# Designing a Minibinder for RecX

The surface covered by this 78-residue minibinder is a mostly helical patch on the regulatory protein RecX from Lachnospiraceae, where leucines and tyrosines lie among charged side chains. All structures and effects on binding described here are computer predictions, not measurements.

Target sequence: MSSNFMIVTRMESVNRTKVRVTVDDEVSWVMPASQAETLELYEGRELSEEDYARLYETCILRPAKEKALSMLERRDYTWRELYERLTLQGFPKEAVHKALDYVQSYHYIDDERYARNYLLYHSTGKSRKMVAQTLAAKGIDPQIVETCLEEWEDSDLENIRRLYTGKFSGETDLTPEKRRKILNYFLRKGYQYGDVLSVIKEFDSI

Starting binder: GEEERREIIEELLERMREDLIEAYRAADSGEVSDDEFREKLEDIERRYRIKLHRHGLQGDPEAVFLEAEEALEEALAQ

Predicted structure:
């Protein structure tokens, strides 16, 4: 078996305008059907190493990089979010990693920057627990999350007081049922039980 | 060509300037907080750096953004 040639082993229509091309039963990607026709790709087509390298660059890697840049132009992403989105587009994992390395080298993605910006701009009124869960769900390294939260000067108690004043001010006669509803409201937001009780007592006793 | 690239750069700079002016006006009027203003400026810078990159203008276009910011500051000083 010669390693000098690769073979287009499968071509499948994905829809009216796109095809999935597979080389050596190992690498698969999606591309415009018209482009595949122009490049004369068909099942059984032999590709030299040089032909495959040009095909990879033109039809796989460049489109993956362009898609990453296009997405990042619209908003910021974590590494994991962008990885998942590019994989769903049908790019091979190797090309996705190369595209991520590419945009990361320009600092267009940076999970630590993402976490710090989240804390600065998108965490108002959220508990420290909820923020940590959100950042972890976005795939950010737990150590980065922990470090950013240690530097964050926000106060769960002060947030509870602010939210209580905005949502429950004017409540003067708290029944046990009303107290429990208020407690559950804050617990669902991830606030600590003791902190919530302290604030409820603060406003109810006065 | 080179002329086409210059036209693309000039168009992008004008759009960036318009976005910056809108952000400054919103901050001056009190429509947005200081944090919201800072985030908007960071978003504008990020978006236009990527737009330039996609047109083949890689590297550090800081001088281009700085010139636009200086022209904006002069216009708003009136």
């Amino acid at each position: 078996m010669s390693s000098n040639f690769m073979i287009v082993t499968r071509m499948e229509s994905v829809n009216r305008t796109k095809v999935r091309v597979t080389v050596d039963d190992e690498v698969s990607w999606v591309m415009p059907a018209s482009q595949a026709e122009t490049l004369e790709l068909y099942e059984g087509r032999e590709l030299s190493e040089e032909d495959y390298a040009r095909l990879y660059e033109t039809c796989i890697l460049r489109p993956a990089k362009e898609k990453a840049l296009s997405m990042l132009e619209r908003r910021d992403y974590t590494w994991r979010e962008l990885y998942e989105r590019l994989t769903l587009q049908g790019f091979p994992k190797e090309a996705v990693h190369k595209a991520l390395d590419y945009v990361q080298s320009y600092h267009y993605i940076d999970d630590e920057r993402y976490a710090r910006n989240y804390l600065l701009y998108h965490s108002t009124g959220k508990s420290r627990k909820m923020v940590a869960q959100t950042l972890a769900a976005k795939g950010i390294d737990p150590q980065i999350v922990e470090t950013c939260l240690e530097e964050w000067e926000d106060s769960d108690l002060e947030n509870i007081r602010r939210l209580y004043t905005g949502k429950f001010s004017g409540e003067t006669d708290l029944t046990p049922e009303k107290r429990r509803k208020i407690l559950n409201y804050f617990l669902r937001k991830g606030y600590q039980y003791g902190d919530v009780l302290s604030v409820i007592k603060e406003f109810d006793s006065i | 060509g080179e002329e086409e690239r210059r036209e693309i750069i000039e168009e992008l700079l004008e759009r960036m300037r318009e976005d910056l002016i809108e952000a400054y006006r919103a901050a001056d009027s009190g429509e947005v907080s200081d944090d919201e203003f800072r985030e908007k400026l960071e978003d504008i810078e990020r978006r236009y750096r990527i737009k330039l990159h996609r047109h083949g203008l890689q590297g550090d276009p800081e001088a281009v953004f700085l010139e636009a910011e200086e022209a904006l500051e002069e216009a708003l000083a009136q």

The binder meets this patch with its second helix. Binder I50 and H53 lie against RecX L69 and nearby tyrosines, while binder K51 and R54 face RecX glutamates. Further along, binder R46 reaches RecX L72 and R75, and binder E39 and E42 meet RecX Y121.

Each mutant is made from, and compared with, the best design so far, called the baseline. Target residues are labelled RecX, and all other residues belong to the binder.

## 1. R54L+Q58E+E62D

The R54L+Q58E+E62D mutant scores far below the starting design. No reliable complex is predicted. R54 forms salt bridges with RecX E66 and E73, which leucine cannot do, while Q58 and E62 in helix 3 have no stable target contacts. Removing a positive charge and adding a negative one may suit this acidic region poorly, but the substitutions cannot be judged separately.

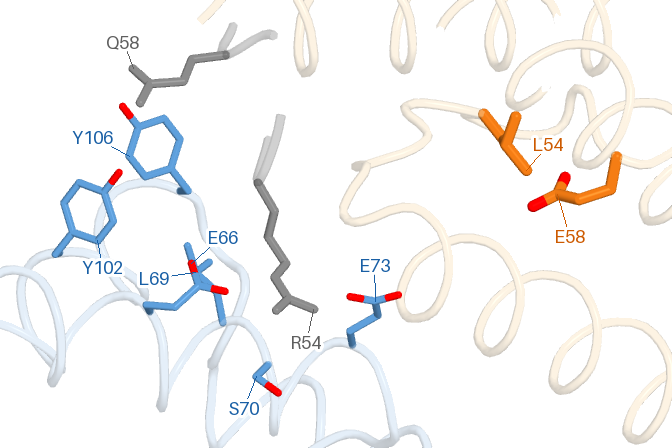
R54L and Q58E are laid onto the earlier pose near RecX E66, L69, S70, E73, Y102 and Y106, with old side chains gray, new ones orange and target residues blue. Dashes in these pictures mark polar contacts in a single prediction; a bond that most other predictions lack is treated as absent in the text.

## 2. R47K

R47K is predicted to be beneficial, and becomes the baseline. Arginine and lysine alike only graze RecX E73 from this helix 2 position. The new contacts appear elsewhere: E42 hydrogen-bonds to RecX N117, and Q58 packs against RecX Y106. The shorter side chain may let the binder settle a little differently while keeping its charge.

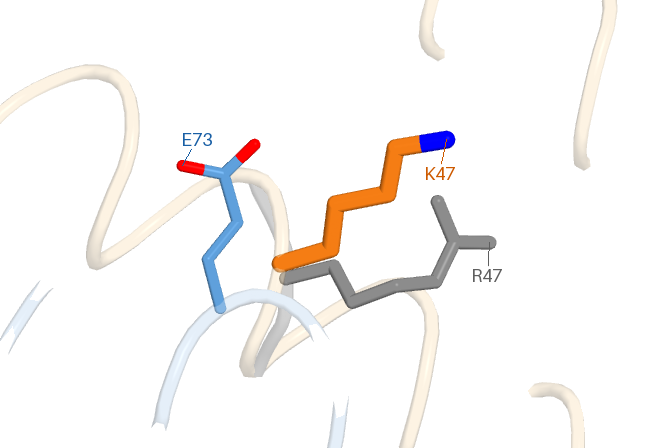
R47K is shown beside RecX E73.

## 3. E39D+E42A+I50V

With E39D+E42A+I50V, predicted affinity is much lower. The binder no longer finds a convincing position on the target. In the baseline, E39 hydrogen-bonds to RecX H122, E42 bonds to RecX N117 and Y121, and I50 packs among RecX L69, L72, E73 and Y108. Each substitution shortens a contacting side chain, so lost reach is a plausible cause, though none can be singled out.

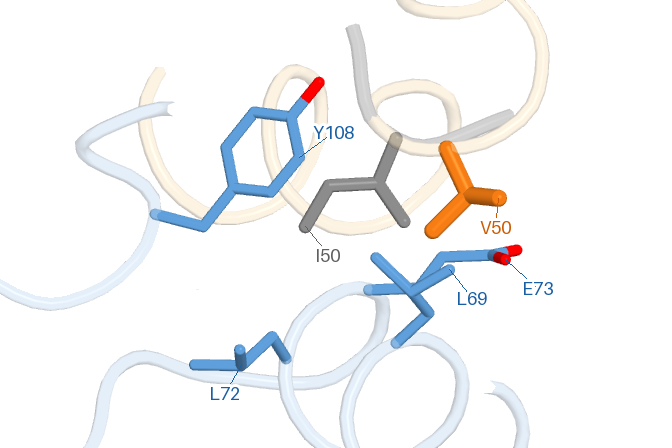
I50V is laid onto the earlier pose among RecX L69, L72, E73 and Y108.

## 4. K47R+R54H+Q58M

K47R+R54H+Q58M is expected to be a weaker binder than the baseline. H54 still packs against RecX L69 and S70 and hydrogen-bonds to RecX E73, but the salt bridges are gone, as expected for a shorter, mostly uncharged side chain. M58 loses touch with RecX Y106, and the bond from E42 to RecX N117 disappears. Because the mutant also undoes the helpful R47K, position 54 need not account for the whole decline.

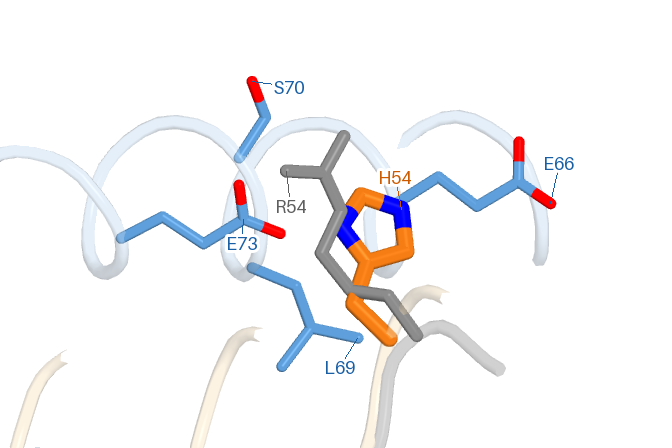
R54H is shown with RecX E66, L69, S70 and E73.

## 5. F65V

F65V is predicted to be highly deleterious. The model gives no dependable complex, although F65 in helix 3 makes no lasting contact with RecX. Interface contacts therefore do not explain the result. The large aromatic ring may support the binder's own fold, and valine is both smaller and less suited to a helix.

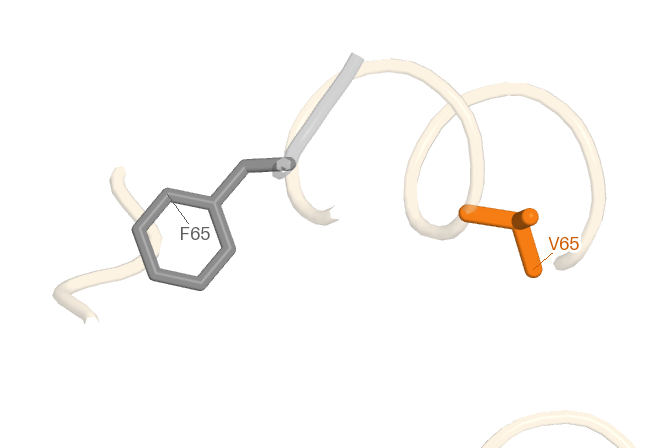
F65V is laid onto the earlier pose, with no RecX residue close enough to draw.

## 6. R49K

The R49K mutant scores well below the baseline. Its placement on the target becomes uncertain. R49 in helix 2 only brushes RecX Y108, too little to explain such a loss. Lysine keeps the charge but lacks arginine's flat, hydrogen-bonding guanidinium group, which may have a structural role here. The same exchange helps at position 47, so a conservative substitution must be judged in its setting.

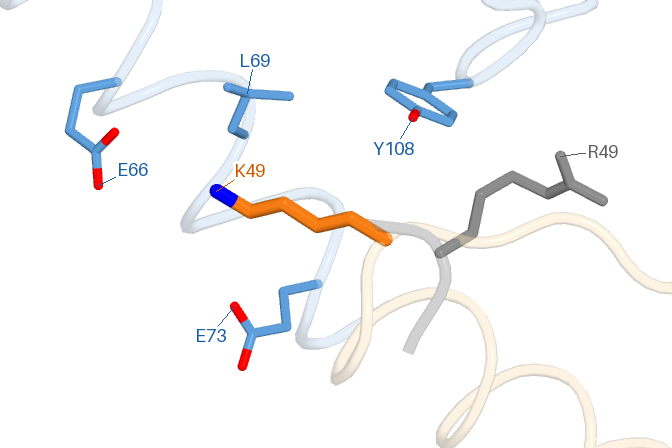
R49K is laid onto the earlier pose near RecX E66, L69, E73 and Y108.

## 7. E10L+K47R+R54L

Predicted affinity is lower for E10L+K47R+R54L. Position 10 in helix 1 stays off the interface, and restoring R47 again coincides with loss of the bond from E42 to RecX N117. L54 packs against RecX L69 but gives up the contact with RecX S70 and the salt bridges to RecX E66 and E73. Nonpolar packing seems a poor replacement for charge pairing. A complex is still predicted, however, so R54L alone may not explain the collapse of mutant 1.

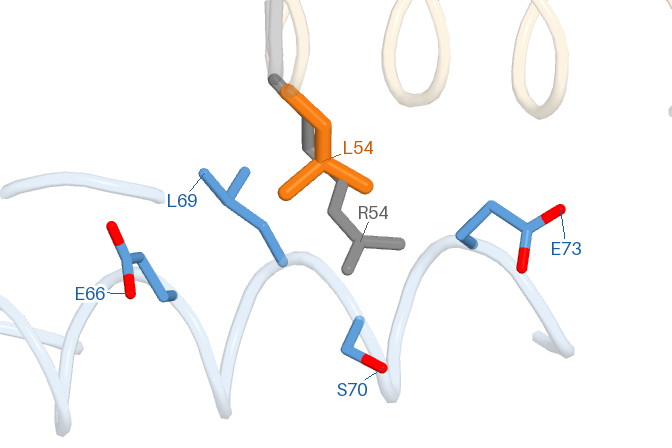
R54L is shown with RecX E66, L69, S70 and E73.

## 8. L13A+I21A+V32D

L13A+I21A+V32D is predicted to be very harmful. No credible bound arrangement emerges, yet neither L13 and I21 in helix 1 nor V32 in a loop is in steady contact with RecX. Trimming two hydrophobic side chains and replacing a third with a charge may loosen the core that holds helix 2 in place.

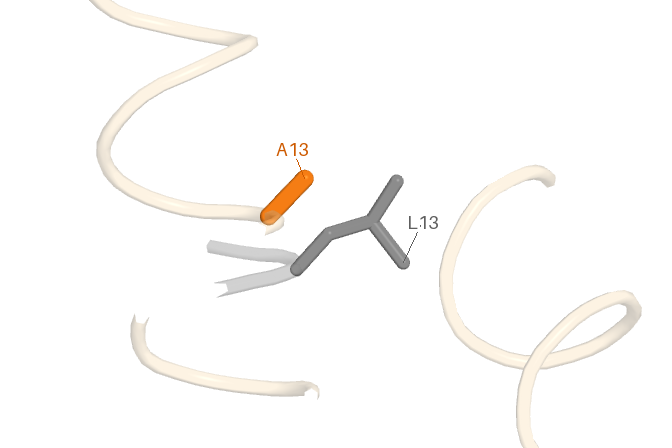
L13A is laid onto the earlier pose, with no RecX residue within drawing range.

## 9. H53I

H53I is expected to be a much weaker binder. The complex can no longer be modelled with confidence. H53 packs against RecX L69, Y102, Y106 and Y108, and hydrogen-bonds to RecX Y102 and Y108. Isoleucine offers neither a flat ring nor polar atoms, which suggests that this tyrosine-rich site needs more than hydrophobic bulk.

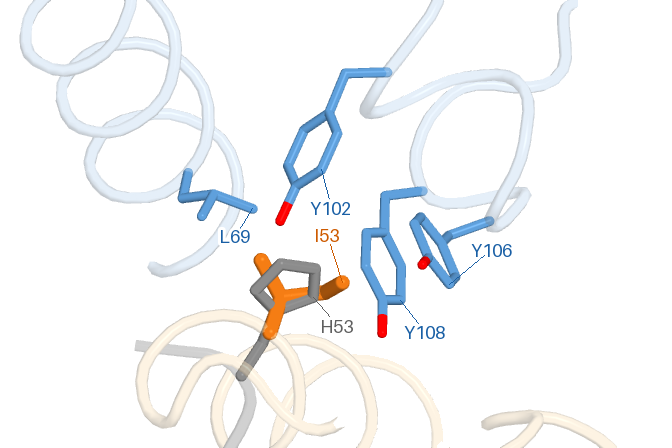
H53I is shown among RecX L69, Y102, Y106 and Y108.

## 10. D43Q

D43Q scores below the baseline. Neither side chain at this helix 2 position holds a contact with the target. Nearby R46 gains a hydrogen bond to the backbone of RecX R75 and packs against RecX D76, so the contacts leave the decline unexplained. Added contacts do not guarantee a better design.

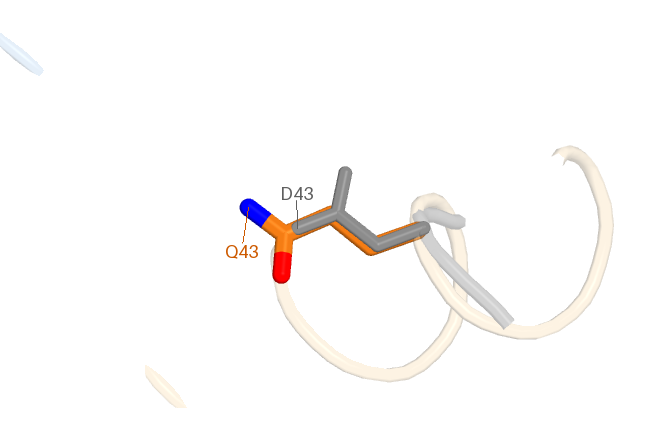
D43Q is shown with no RecX residue near enough to appear.

## 11. E39Q+R49L+K51Y

For E39Q+R49L+K51Y, predicted affinity is far lower. The binding position is left unresolved. Glutamine removes the charge beside RecX H122, and tyrosine cannot reproduce the salt bridge from K51 to RecX E73. The mutant also loses R49, whose replacement alone is very costly in mutant 6, so it says little about positions 39 and 51 individually.

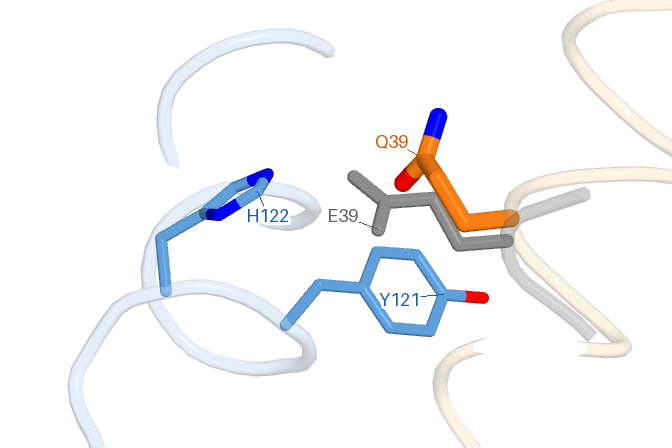
E39Q is laid onto the earlier pose beside RecX Y121 and H122.

## 12. D19E+D60H+P61A

D19E+D60H+P61A is predicted to be helpful, and these substitutions join R47K in the baseline. None of the positions touches RecX consistently before or after, and Q58 even loses its packing against RecX Y106. The contacts offer no explanation for the gain. Glutamate generally favors helices more than aspartate does, and replacing proline may relax helix 3, but the credit belongs to the set.

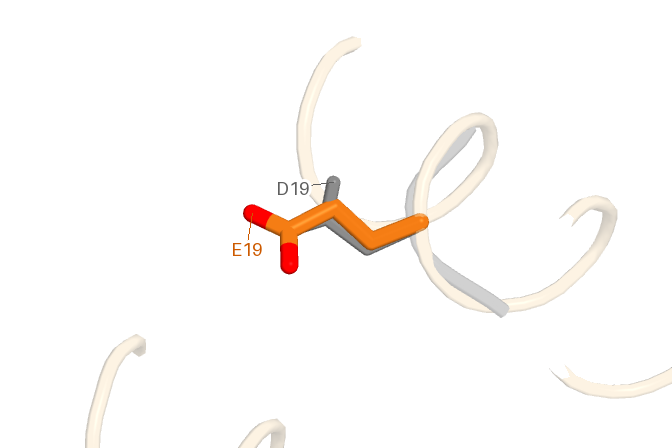
D19E is shown with no RecX residue close enough to include.

## 13. R15Q+E42H+I50V

The R15Q+E42H+I50V mutant is expected to bind more weakly than the new baseline. The binder shifts on the target. H42 keeps the packing and hydrogen bond with RecX Y121 but loses the bond to RecX N117. V50 retains all of isoleucine's partners, and position 15 in helix 1 remains off the interface. The contacts point toward E42H, without isolating it.

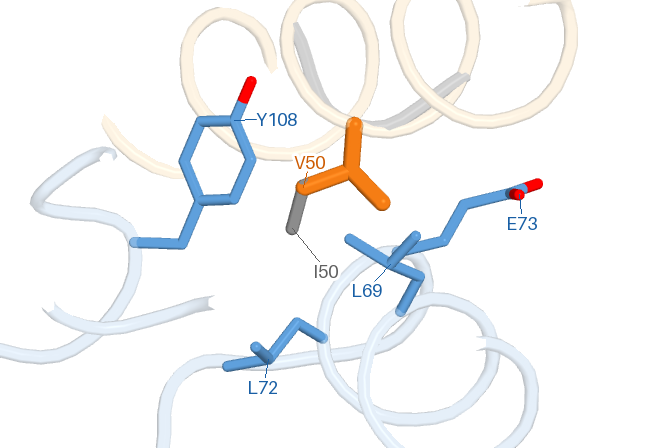
I50V is shown among RecX L69, L72, E73 and Y108, with the old binder laid onto the new pose.

## 14. E39A

E39A is predicted to be deleterious. Alanine still packs against RecX Y121 but cannot hydrogen-bond to RecX H122. The neighbors rearrange too: R38 leaves RecX Y121, and E42 loses its bonds to RecX N117 and Y121. New interactions, including a backbone hydrogen bond between E36 and RecX Y121 and a salt bridge from R46 to RecX D76, apparently do not compensate. E39 seems to keep this end of the helix aligned.

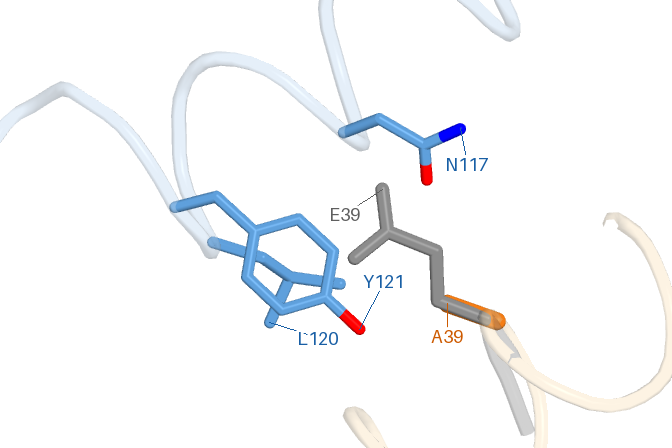
E39A is shown near RecX N117, L120 and Y121, with the old binder laid onto the new pose.

## 15. H53L

H53L scores far below the baseline. Leucine keeps the packing against RecX L69 and Y106 but loses both packing and hydrogen bonding with RecX Y102 and Y108. Since leucine suits helices well, the similar outcomes of H53L and H53I suggest that what is missing is histidine's polar ring.

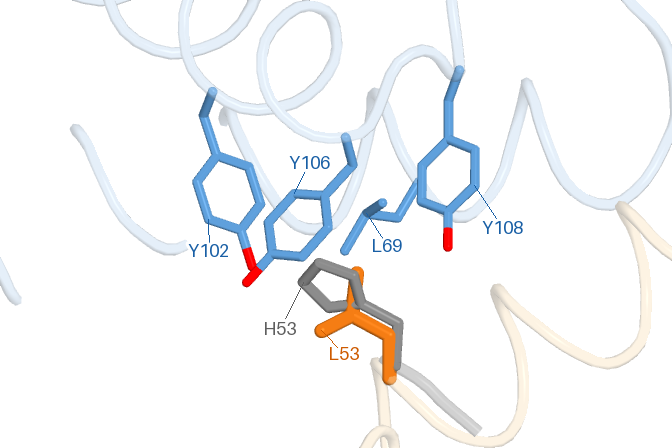
H53L is shown among RecX L69, Y102, Y106 and Y108.

## 16. I50V+K51R+E74R

I50V+K51R+E74R is predicted to be roughly neutral, and the baseline is kept. V50 packs against the same residues as isoleucine, R51 preserves the salt bridge with RecX E73, and position 74 in helix 3 makes no stable target contact. The interface chemistry is thus conserved. Unless opposing effects cancel, valine is tolerated at position 50, which casts suspicion on the other substitutions in mutants 3 and 13.

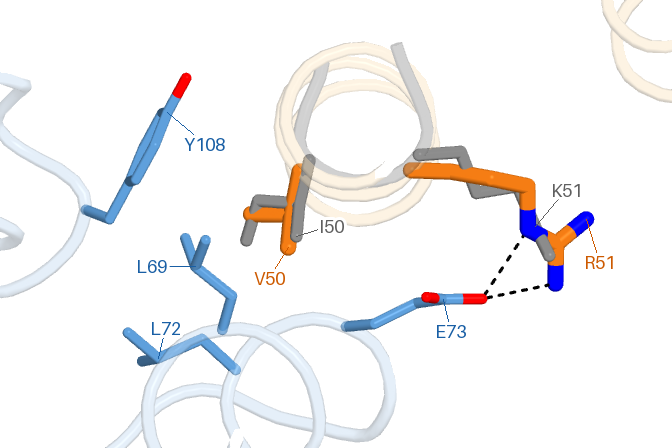
I50V and K51R are shown with RecX L69, L72, E73 and Y108.

## The final design and what RecX favors

The best design is mutant 12, which carries D19E+R47K+D60H+P61A and is expected to be a much stronger binder than the starting design.

Final binder: GEEERREIIEELLERMREELIEAYRAADSGEVSDDEFREKLEDIERKYRIKLHRHGLQGHAEAVFLEAEEALEEALAQ

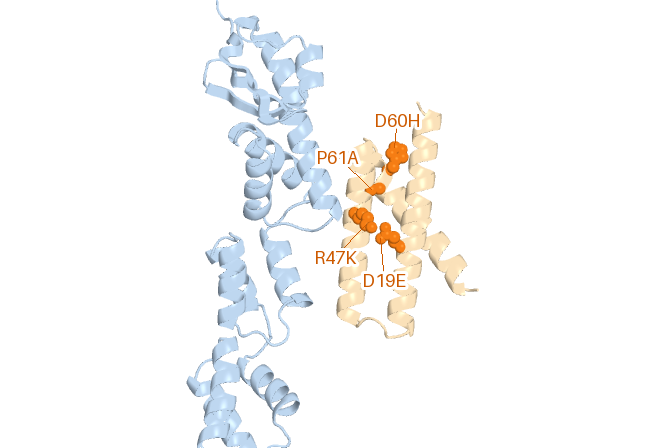
The final complex is shown with RecX pale blue, the binder pale orange and side chains that differ from the start as orange spheres.

The predictions favor an interface carried by helix 2. The clearest preference is for histidine at position 53, packing and hydrogen-bonding among RecX Y102, Y106 and Y108. Beside it, position 50 suits a branched hydrophobic residue, isoleucine or probably valine, against RecX L69 and L72. The acidic RecX E66 and E73 appear to call for positive partners: arginine at 54, and lysine or arginine at 51.

Glutamates at 39 and 42 are favored for the polar network with RecX N117, Y121 and H122, with D35 and R38 also packing against RecX Y121. R46 bonds to the backbone of RecX L72, but its importance is untested. At the margins, the predictions prefer lysine at 47, arginine at 49 and aspartate at 43.

They argue against aliphatic residues at 53, removing the charge at 54, and shortening the glutamates at 39 and 42. They also disfavor replacing F65, or L13, I21 and V32 together, probably because these hydrophobic residues support the fold that presents helix 2 to RecX.